# Nanobody edits against an Erythrobacteraceae transcriptional regulator

Target, a transcriptional regulator from Erythrobacteraceae: MDVRTRLATNMKALRKARGWSQEALADEAGLDRTYVSGIERKVKNPTITVIERIAVALGCPLGELLD

Starting nanobody, numbered sequentially along its chain: QVQLVESGGGLVQAGGSLRLSCAASGNIRNIFAMGWYRQTPGSQRELVATIRYGSGGYAGNTNYVDSVKGRFTISGDNAKNTVYLQMSSLKPEDTAVYYCNLIKPDYSEGKVDDYWGQGTQVTVSS

The predicted pose of the binder on its target:
Amino acid sequence: MDVRTRLATNMKALRKARGWSQEALADEAGLDRTYVSGIERKVKNPTITVIERIAVALGCPLGELLD
Amino acid sequence: QVQLVESGGGLVQAGGSLRLSCAASGNIRNIFAMGWYRQTPGSQRELVATIRYGSGGYAGNTNYVDSVKGRFTISGDNAKNTVYLQMSSLKPEDTAVYYCNLIKPDYSEGKVDDYWGQGTQVTVSS
Repeated sequence: MDVRTRLATNMKALRKARGWSQEALADEAGLDRTYVSGIERKVKNPTITVIERIAVALGCPLGELLD
Repeated sequence: QVQLVESGGGLVQAGGSLRLSCAASGNIRNIFAMGWYRQTPGSQRELVATIRYGSGGYAGNTNYVDSVKGRFTISGDNAKNTVYLQMSSLKPEDTAVYYCNLIKPDYSEGKVDDYWGQGTQVTVSS
């Protein structure tokens, strides 16, 4: 399984469980909405530091995003 | 396919209580979360509460919209594949159609599937 597919799917599931749009997640993580959209469309390859910011915003460990 | 059947709605006076149930059936492997949303006419559907599904069943990870914190409790029963919303201290502004939601990741397609119940009306009179 491609890691970008795993990240995109997990990130989308986690934000939906919080009732968050892509924009709400982007605001919480300090990212641009189009960058969040790009991750979910698997056209971005974010750094580990960006992934950690997303994990902090979602209140989950890194492993939940990547596994 | 996933089917969600809601029950427990109705008319209740302000300050009263109701318990909503949502039974899931069909292809219910790999559930990520279940929850309740509500909608009034002319508004968008809003999240009320969610509960995460973990290994071995419904986990303790819950989420509530601020307006229901302390009044509503979401819980689950693994044996029945059912989630509940216990609503207490009901207010007229809680009047809405309540929808059960189930979130299921599809890693083969890179998607997250949403499933919705038909909705159950909750009416709180003053």

All structures and outcomes were computed, and none was measured by experiment.

## CDR3 and its CDR1 and CDR2 neighbours

The p.Pro105Lys variant's predicted binding paralleled that of the starting design, which remained the reference. In CDR3, proline had only grazed target Thr9, whereas lysine lay against target Thr9 and Ala13 and hydrogen-bonded to Asn10. Binder Gly110 also gained a backbone hydrogen bond to target Thr9, but binder Tyr107 lost its packing there, perhaps offsetting the gains.

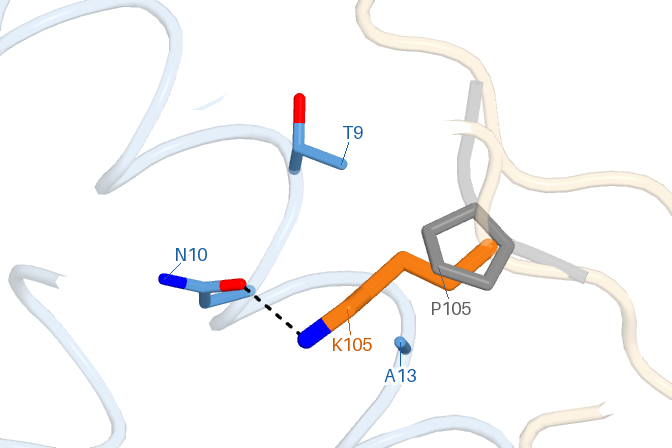
p.Pro105Lys beside target Thr9, Asn10 and Ala13, with the old side chain gray, the new one orange and target residues blue. The close-ups each come from a single predicted structure, whose polar contacts are dashed; the text counts only contacts that most of the models share.

Relative to the reference, p.Phe32Leu + p.Val112Ile + p.Asp114Tyr made a far poorer predicted binder. Phe32 in CDR1 had covered target Ala13, Leu14 and Ala17. In CDR3, Val112 had rested on target Thr9, Lys12, Ala13 and Lys16, and Asp114 had formed a salt bridge with that last lysine. The variant could not be placed reliably, so no single edit could be blamed.

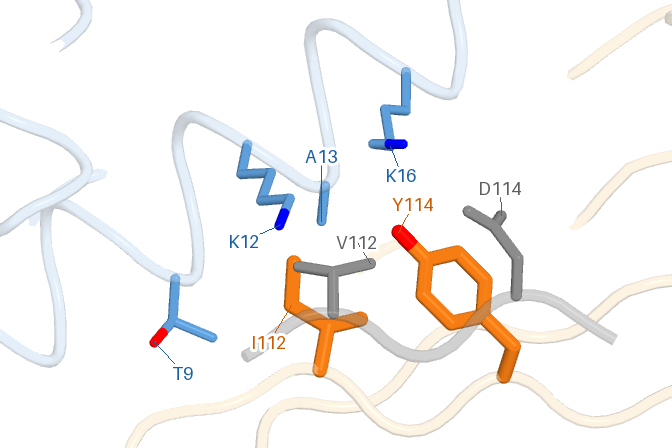
p.Val112Ile + p.Asp114Tyr with target Thr9, Lys12, Ala13 and Lys16.

Applying p.Phe32Trp + p.Asp106Thr + p.Glu109Asp yielded a far looser predicted binder, again without a dependable structure. Binder Asp106 and Glu109 had only brushed the target, so one possibility was that tryptophan fitted poorly on the nonpolar patch beneath binder Phe32. That edit was not tested alone.

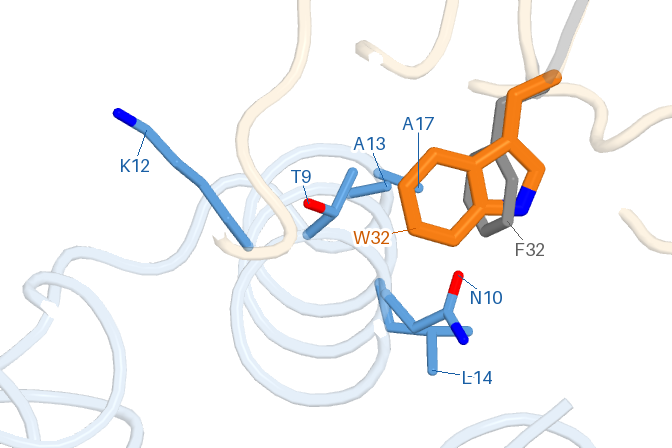
p.Phe32Trp, overlaid on the earlier pose, with target Thr9, Asn10, Lys12, Ala13, Leu14 and Ala17.

With p.Pro105Lys + p.Gly110Ser + p.Lys111Asp, predicted affinity went up, and this variant became the reference. Three marginal CDR3 positions now engaged: Lys105 lay along the target helix and hydrogen-bonded to its Asn10, Ser110 hydrogen-bonded to target Lys42, and Asp111 formed a salt bridge with target Lys12. Since p.Pro105Lys alone had been neutral, the gain probably needed one or both of the new partners for the target's lysines.

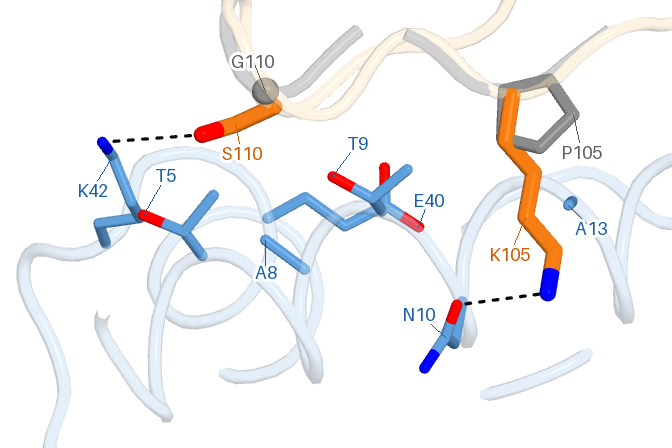
p.Gly110Ser + p.Pro105Lys with target residues including Thr9, Asn10, Ala13 and Lys42.

The p.Asp106Lys + p.Tyr107Gln + p.Ser110Tyr variant underperformed the reference in predicted binding. Binder Tyr107 had spanned target Met1, Arg6, Thr9 and Asn10, but neither its replacement nor Lys106 held a lasting contact. Binder Tyr110 reached target Met1 and Thr5 while giving up the hydrogen bond to Lys42, apparently too little compensation.

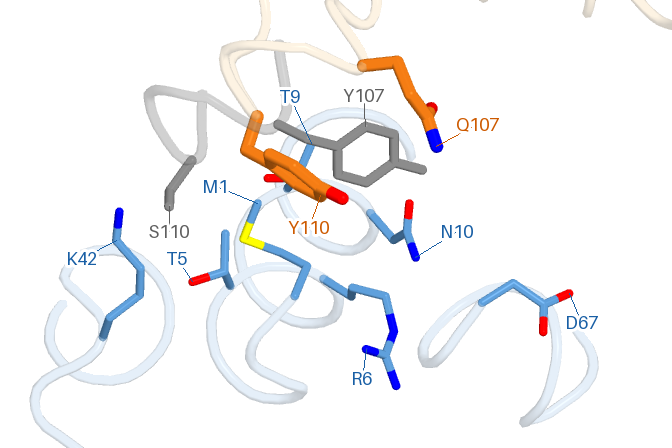
p.Ser110Tyr + p.Tyr107Gln with target residues including Met1, Thr5, Arg6, Asn10 and Lys42.

Compared with the reference, p.Thr50Leu + p.Lys105Arg + p.Tyr107Leu was predicted to bind far more poorly. Thr50 in CDR2 had hydrogen-bonded to the backbone of target Ala17, and binder Lys105 and Tyr107 to target Asn10. Leucine side chains cannot make such bonds, though without a trustworthy model of this complex the cause stayed uncertain.

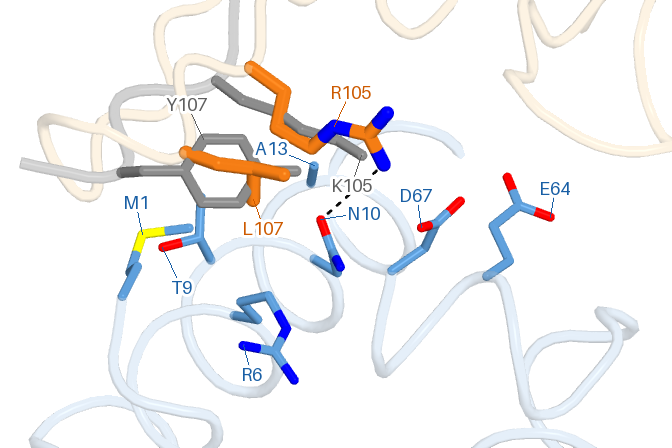
p.Tyr107Leu + p.Lys105Arg with target residues including Met1, Arg6, Thr9, Asn10 and Ala13.

On its own, p.Asp111Leu yielded a looser predicted binder. Aspartate had both packed against target Lys12 and paired with its charge, while leucine merely skimmed target Thr9. New contacts elsewhere, including binder Ile103 on target Ala17, did not make up the difference, suggesting that the charge pair mattered.

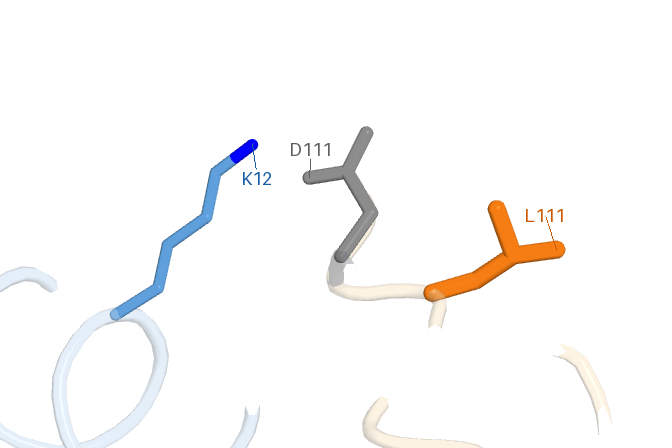
p.Asp111Leu with target Lys12.

For p.Tyr107Gly + p.Asp111Gly + p.Asp114Thr, computed affinity went down. These edits removed the aromatic ring lying on the target's N-terminal stretch and both salt bridges, to target Lys12 and Lys16. The binder also shifted on the target, plausibly because CDR3 had lost three anchors at once.

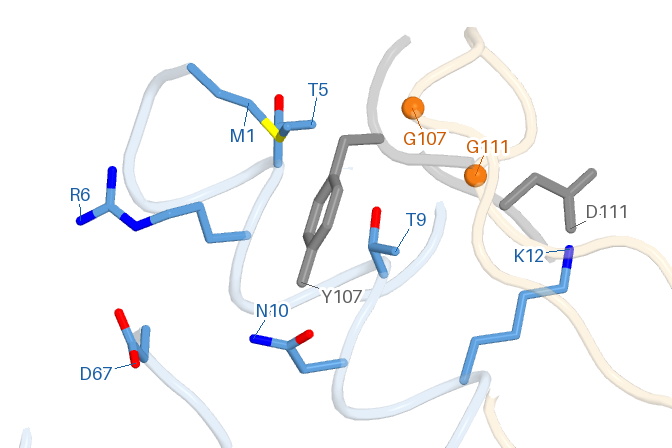
p.Tyr107Gly + p.Asp111Gly with target residues including Met1, Arg6, Thr9, Asn10 and Lys12.

The p.Ile103Gly variant's modelled binding fell short of the reference. This CDR3 isoleucine had leaned on target Lys16, whose long side chain offers nonpolar surface as well as charge. Glycine kept no stable contact, and binder Phe32 came off target Leu14, so the isoleucine may also have supported nearby packing.

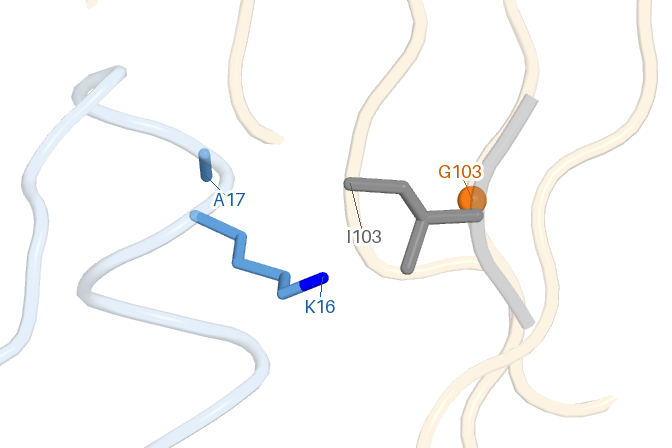
p.Ile103Gly with target Lys16 and Ala17.

The CDR3 edit p.Glu109Arg made a better predicted binder and was carried into the reference. Neither side chain touched the target consistently, and the only other change was that framework Asn63 left target Arg18. The contacts did not explain this gain.

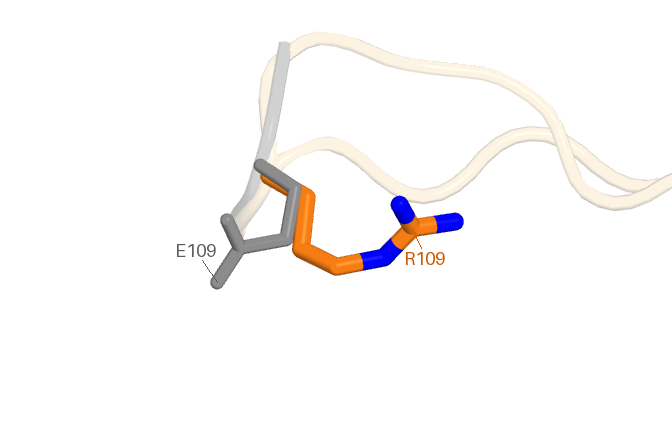
p.Glu109Arg, with no target residue near enough to draw.

Applied to this reference, p.Ser110Phe yielded a far looser predicted binder. Phenylalanine settled on target Met1 and Thr5, and backbone hydrogen bonds to target Thr9 and Lys42 replaced serine's bond to Lys42. Meanwhile binder Tyr107 lost target Met1 and Arg6, suggesting that the two rings competed for the same surface.

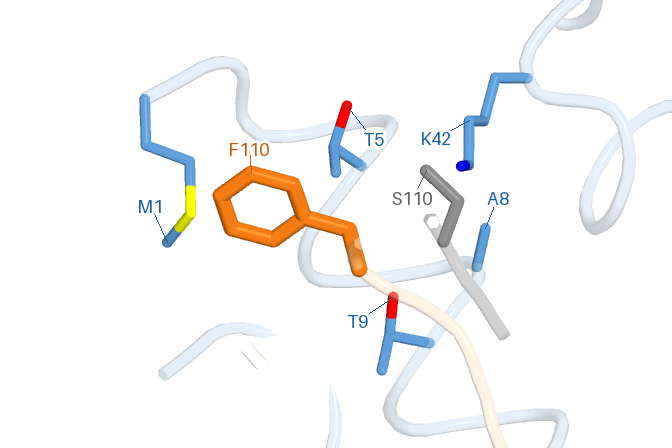
p.Ser110Phe with target Met1, Thr5, Ala8, Thr9 and Lys42.

## CDR2 and the salt bridges

With p.Arg52Val in CDR2, predicted affinity rose, and the variant became the reference. Arginine's salt bridge to target Glu64 disappeared, and valine made no persistent contact. However, binder Tyr58 now packed against target Leu14 and Cys60 and hydrogen-bonded to the backbone of target Leu58. The shorter side chain probably made room for an aromatic contact worth more than the salt bridge.

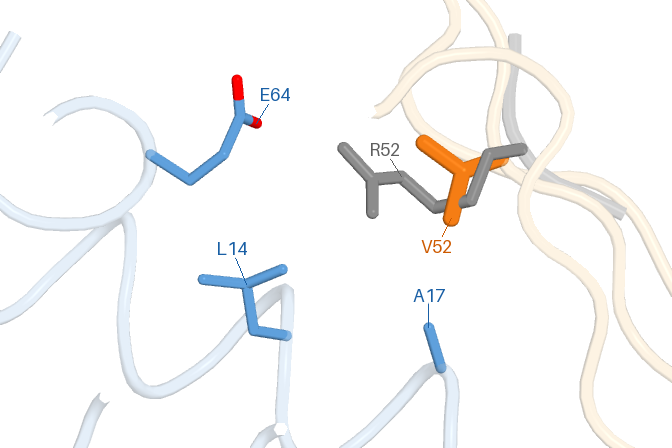
p.Arg52Val with target Leu14, Ala17 and Glu64.

The p.Asp111Lys variant was predicted to underperform the reference. Restoring the starting lysine broke the salt bridge to target Lys12, put like charges near each other and left only a glancing touch on target Thr9. Together with the leucine result, this pointed to a preference for negative charge at binder position 111.

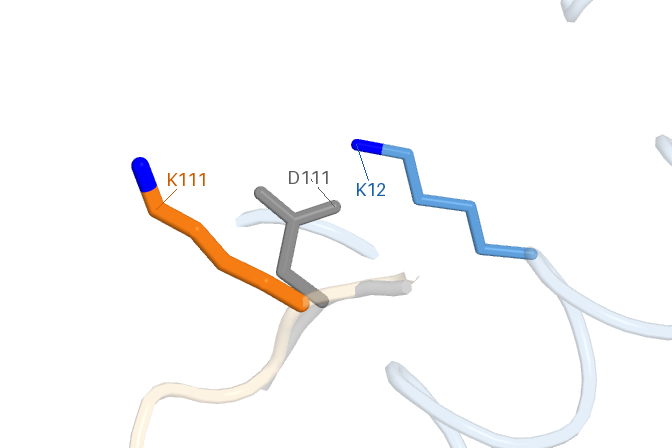
p.Asp111Lys with target Lys12.

Relative to the reference, p.Val52Arg + p.Tyr58Glu + p.Lys105Val made a far poorer predicted binder. Binder Arg52 regained its salt bridge to target Glu64, but Glu58 kept none of tyrosine's contacts with target Leu14, Leu58, Cys60 and Glu64. Binder Val105 lacked the hydrogen bond to target Asn10, and the bridge from binder Asp111 to target Lys12 also broke. One restored charge pair apparently could not cover losses in two loops.

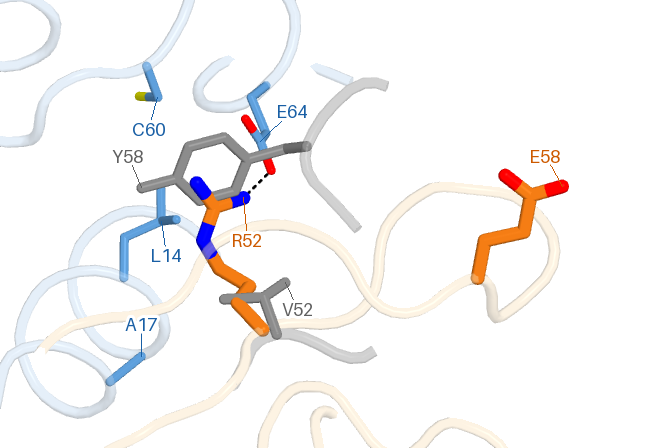
p.Tyr58Glu + p.Val52Arg, with the old binder overlaid on the new pose, beside target Leu14, Ala17, Cys60 and Glu64.

Applying p.Tyr53Trp + p.Ser110Thr + p.Asp114Glu yielded a tighter predicted binder, and all three edits entered the reference. Binder Thr110 preserved the hydrogen bond to target Lys42, and Glu114 the salt bridge to target Lys16. Trp53 in CDR2, like the tyrosine before it, had no regular contact. Binder Tyr58 moved its hydrogen bond from the backbone of target Leu58 to that of Gly59, and binder Ile103 gained target Ala17. These conservative changes may have refined the fit, but their contributions could not be separated.

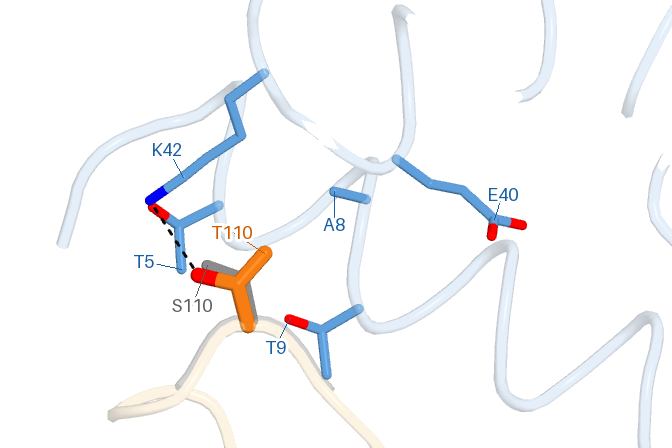
p.Ser110Thr with target Thr5, Ala8, Thr9, Glu40 and Lys42.

## The CDR3 tip, the target's N-terminus and target Lys42

For p.Asp106Glu + p.Tyr107Gly + p.Thr110Ile, computed affinity fell sharply. Binder Gly107 retained none of the ring's contacts, and Glu106 found no stable partner. Binder Ile110 touched target Thr5 and made a backbone hydrogen bond to Thr9, but lacked the hydroxyl that had engaged target Lys42. Losing ring and hydroxyl together probably accounted for much of the drop.

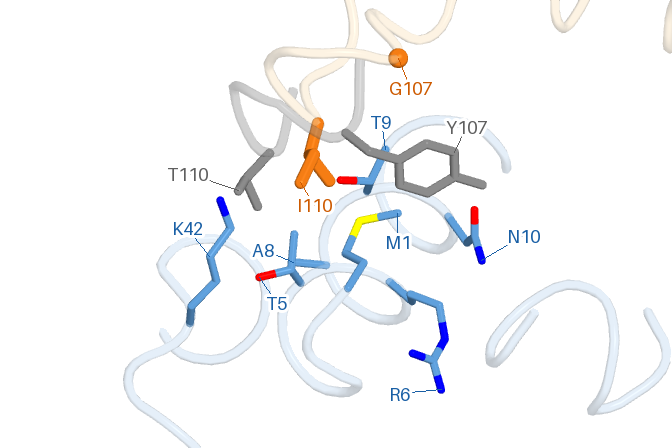
p.Thr110Ile + p.Tyr107Gly with target residues including Met1, Thr5, Arg6, Thr9, Asn10 and Lys42.

The p.Trp53Tyr + p.Ser108Asp + p.Thr110Gly variant's predicted binding trailed the reference. Binder positions 53 and 108 had no sustained contact before or after. Binder Gly110 still reached target Lys42 through a backbone hydrogen bond, but threonine's side-chain bond and packing were gone, a plausible though unisolated cause.

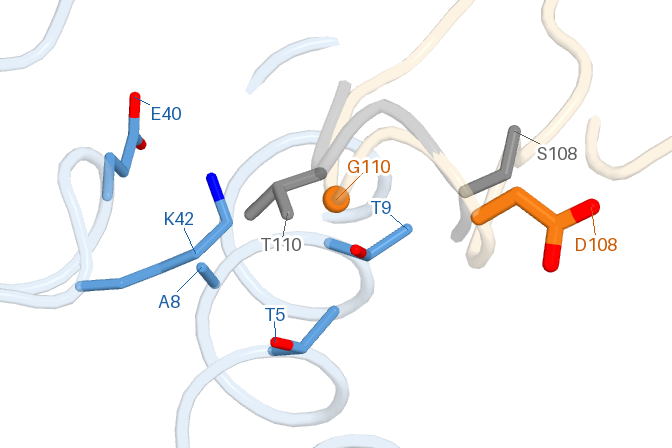
p.Thr110Gly + p.Ser108Asp with target Thr5, Ala8, Thr9, Glu40 and Lys42.

By itself, p.Tyr107Lys made a poorer predicted binder than the reference. Lysine did not take over the ring's place on target Met1, Arg6, Thr9 and Asn10. Binder Lys105 also lost packing on target Asn10 and Ala13, and binder Thr110 lost its hydrogen bond to target Lys42, suggesting that the ring helped position the loop.

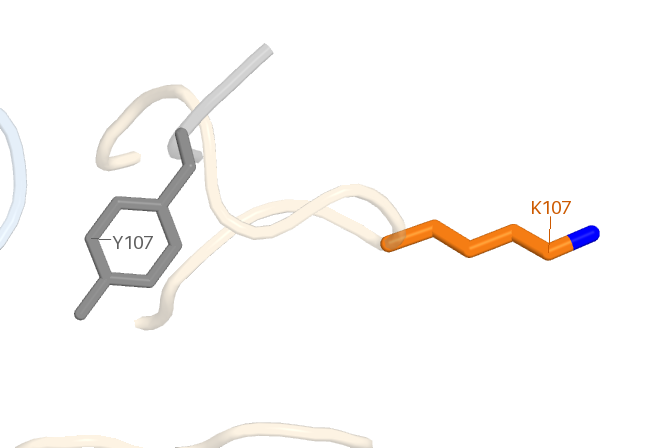
p.Tyr107Lys, with the old binder overlaid on the new pose and no target residue near enough to draw.

At the same position, p.Tyr107Phe yielded a binder predicted to be about equivalent to the reference, which was retained. Phenylalanine covered the same four target residues without the hydrogen bond to target Asn10. The ring's packing therefore appeared to matter more than the hydroxyl.

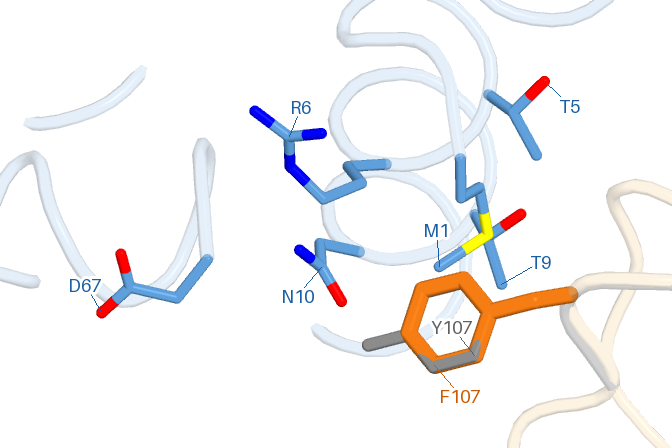
p.Tyr107Phe with target Met1, Thr5, Arg6, Thr9, Asn10 and Asp67.

## The whole interface

The best design carried p.Arg52Val + p.Tyr53Trp + p.Pro105Lys + p.Glu109Arg + p.Gly110Thr + p.Lys111Asp + p.Asp114Glu. It was predicted to bind far better than the starting nanobody, and its interface was modelled with confidence.

Final sequence: QVQLVESGGGLVQAGGSLRLSCAASGNIRNIFAMGWYRQTPGSQRELVATIVWGSGGYAGNTNYVDSVKGRFTISGDNAKNTVYLQMSSLKPEDTAVYYCNLIKKDYSRTDVDEYWGQGTQVTVSS

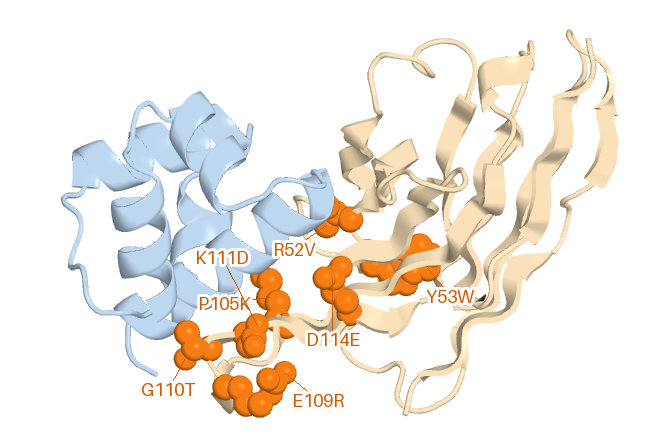
The final complex, with the target pale blue, the binder pale orange and side chains that differ from the start as orange spheres.

The predictions favored aromatic rings at three binder positions: Phe32 on target Ala13 and Leu14, Tyr58 on target Leu14, Cys60, Pro61 and Glu64, and tyrosine or phenylalanine at 107 on the target's N-terminal stretch. Valine was preferred to arginine at binder position 52, probably because it let Tyr58 settle. Binder Ile103, Lys105 and Val112 packed along the target helix, while binder Tyr37 and Thr50 hydrogen-bonded to its backbone.

The target's lysines were best served by polar partners: binder Asp111 for target Lys12, an acid at binder position 114 for target Lys16, and a small hydroxyl side chain at binder position 110 for target Lys42. Arginine was also favored over glutamate at binder position 109, for no evident structural reason.

In the binder, the predictions argued against bulky residues at 110, nonaromatic residues at 107, loss of the acid at 111 and glycine at 103. Replacing Phe32, Thr50 or Tyr58, or removing the acid at 114, also looked risky, although those edits were only tried alongside others.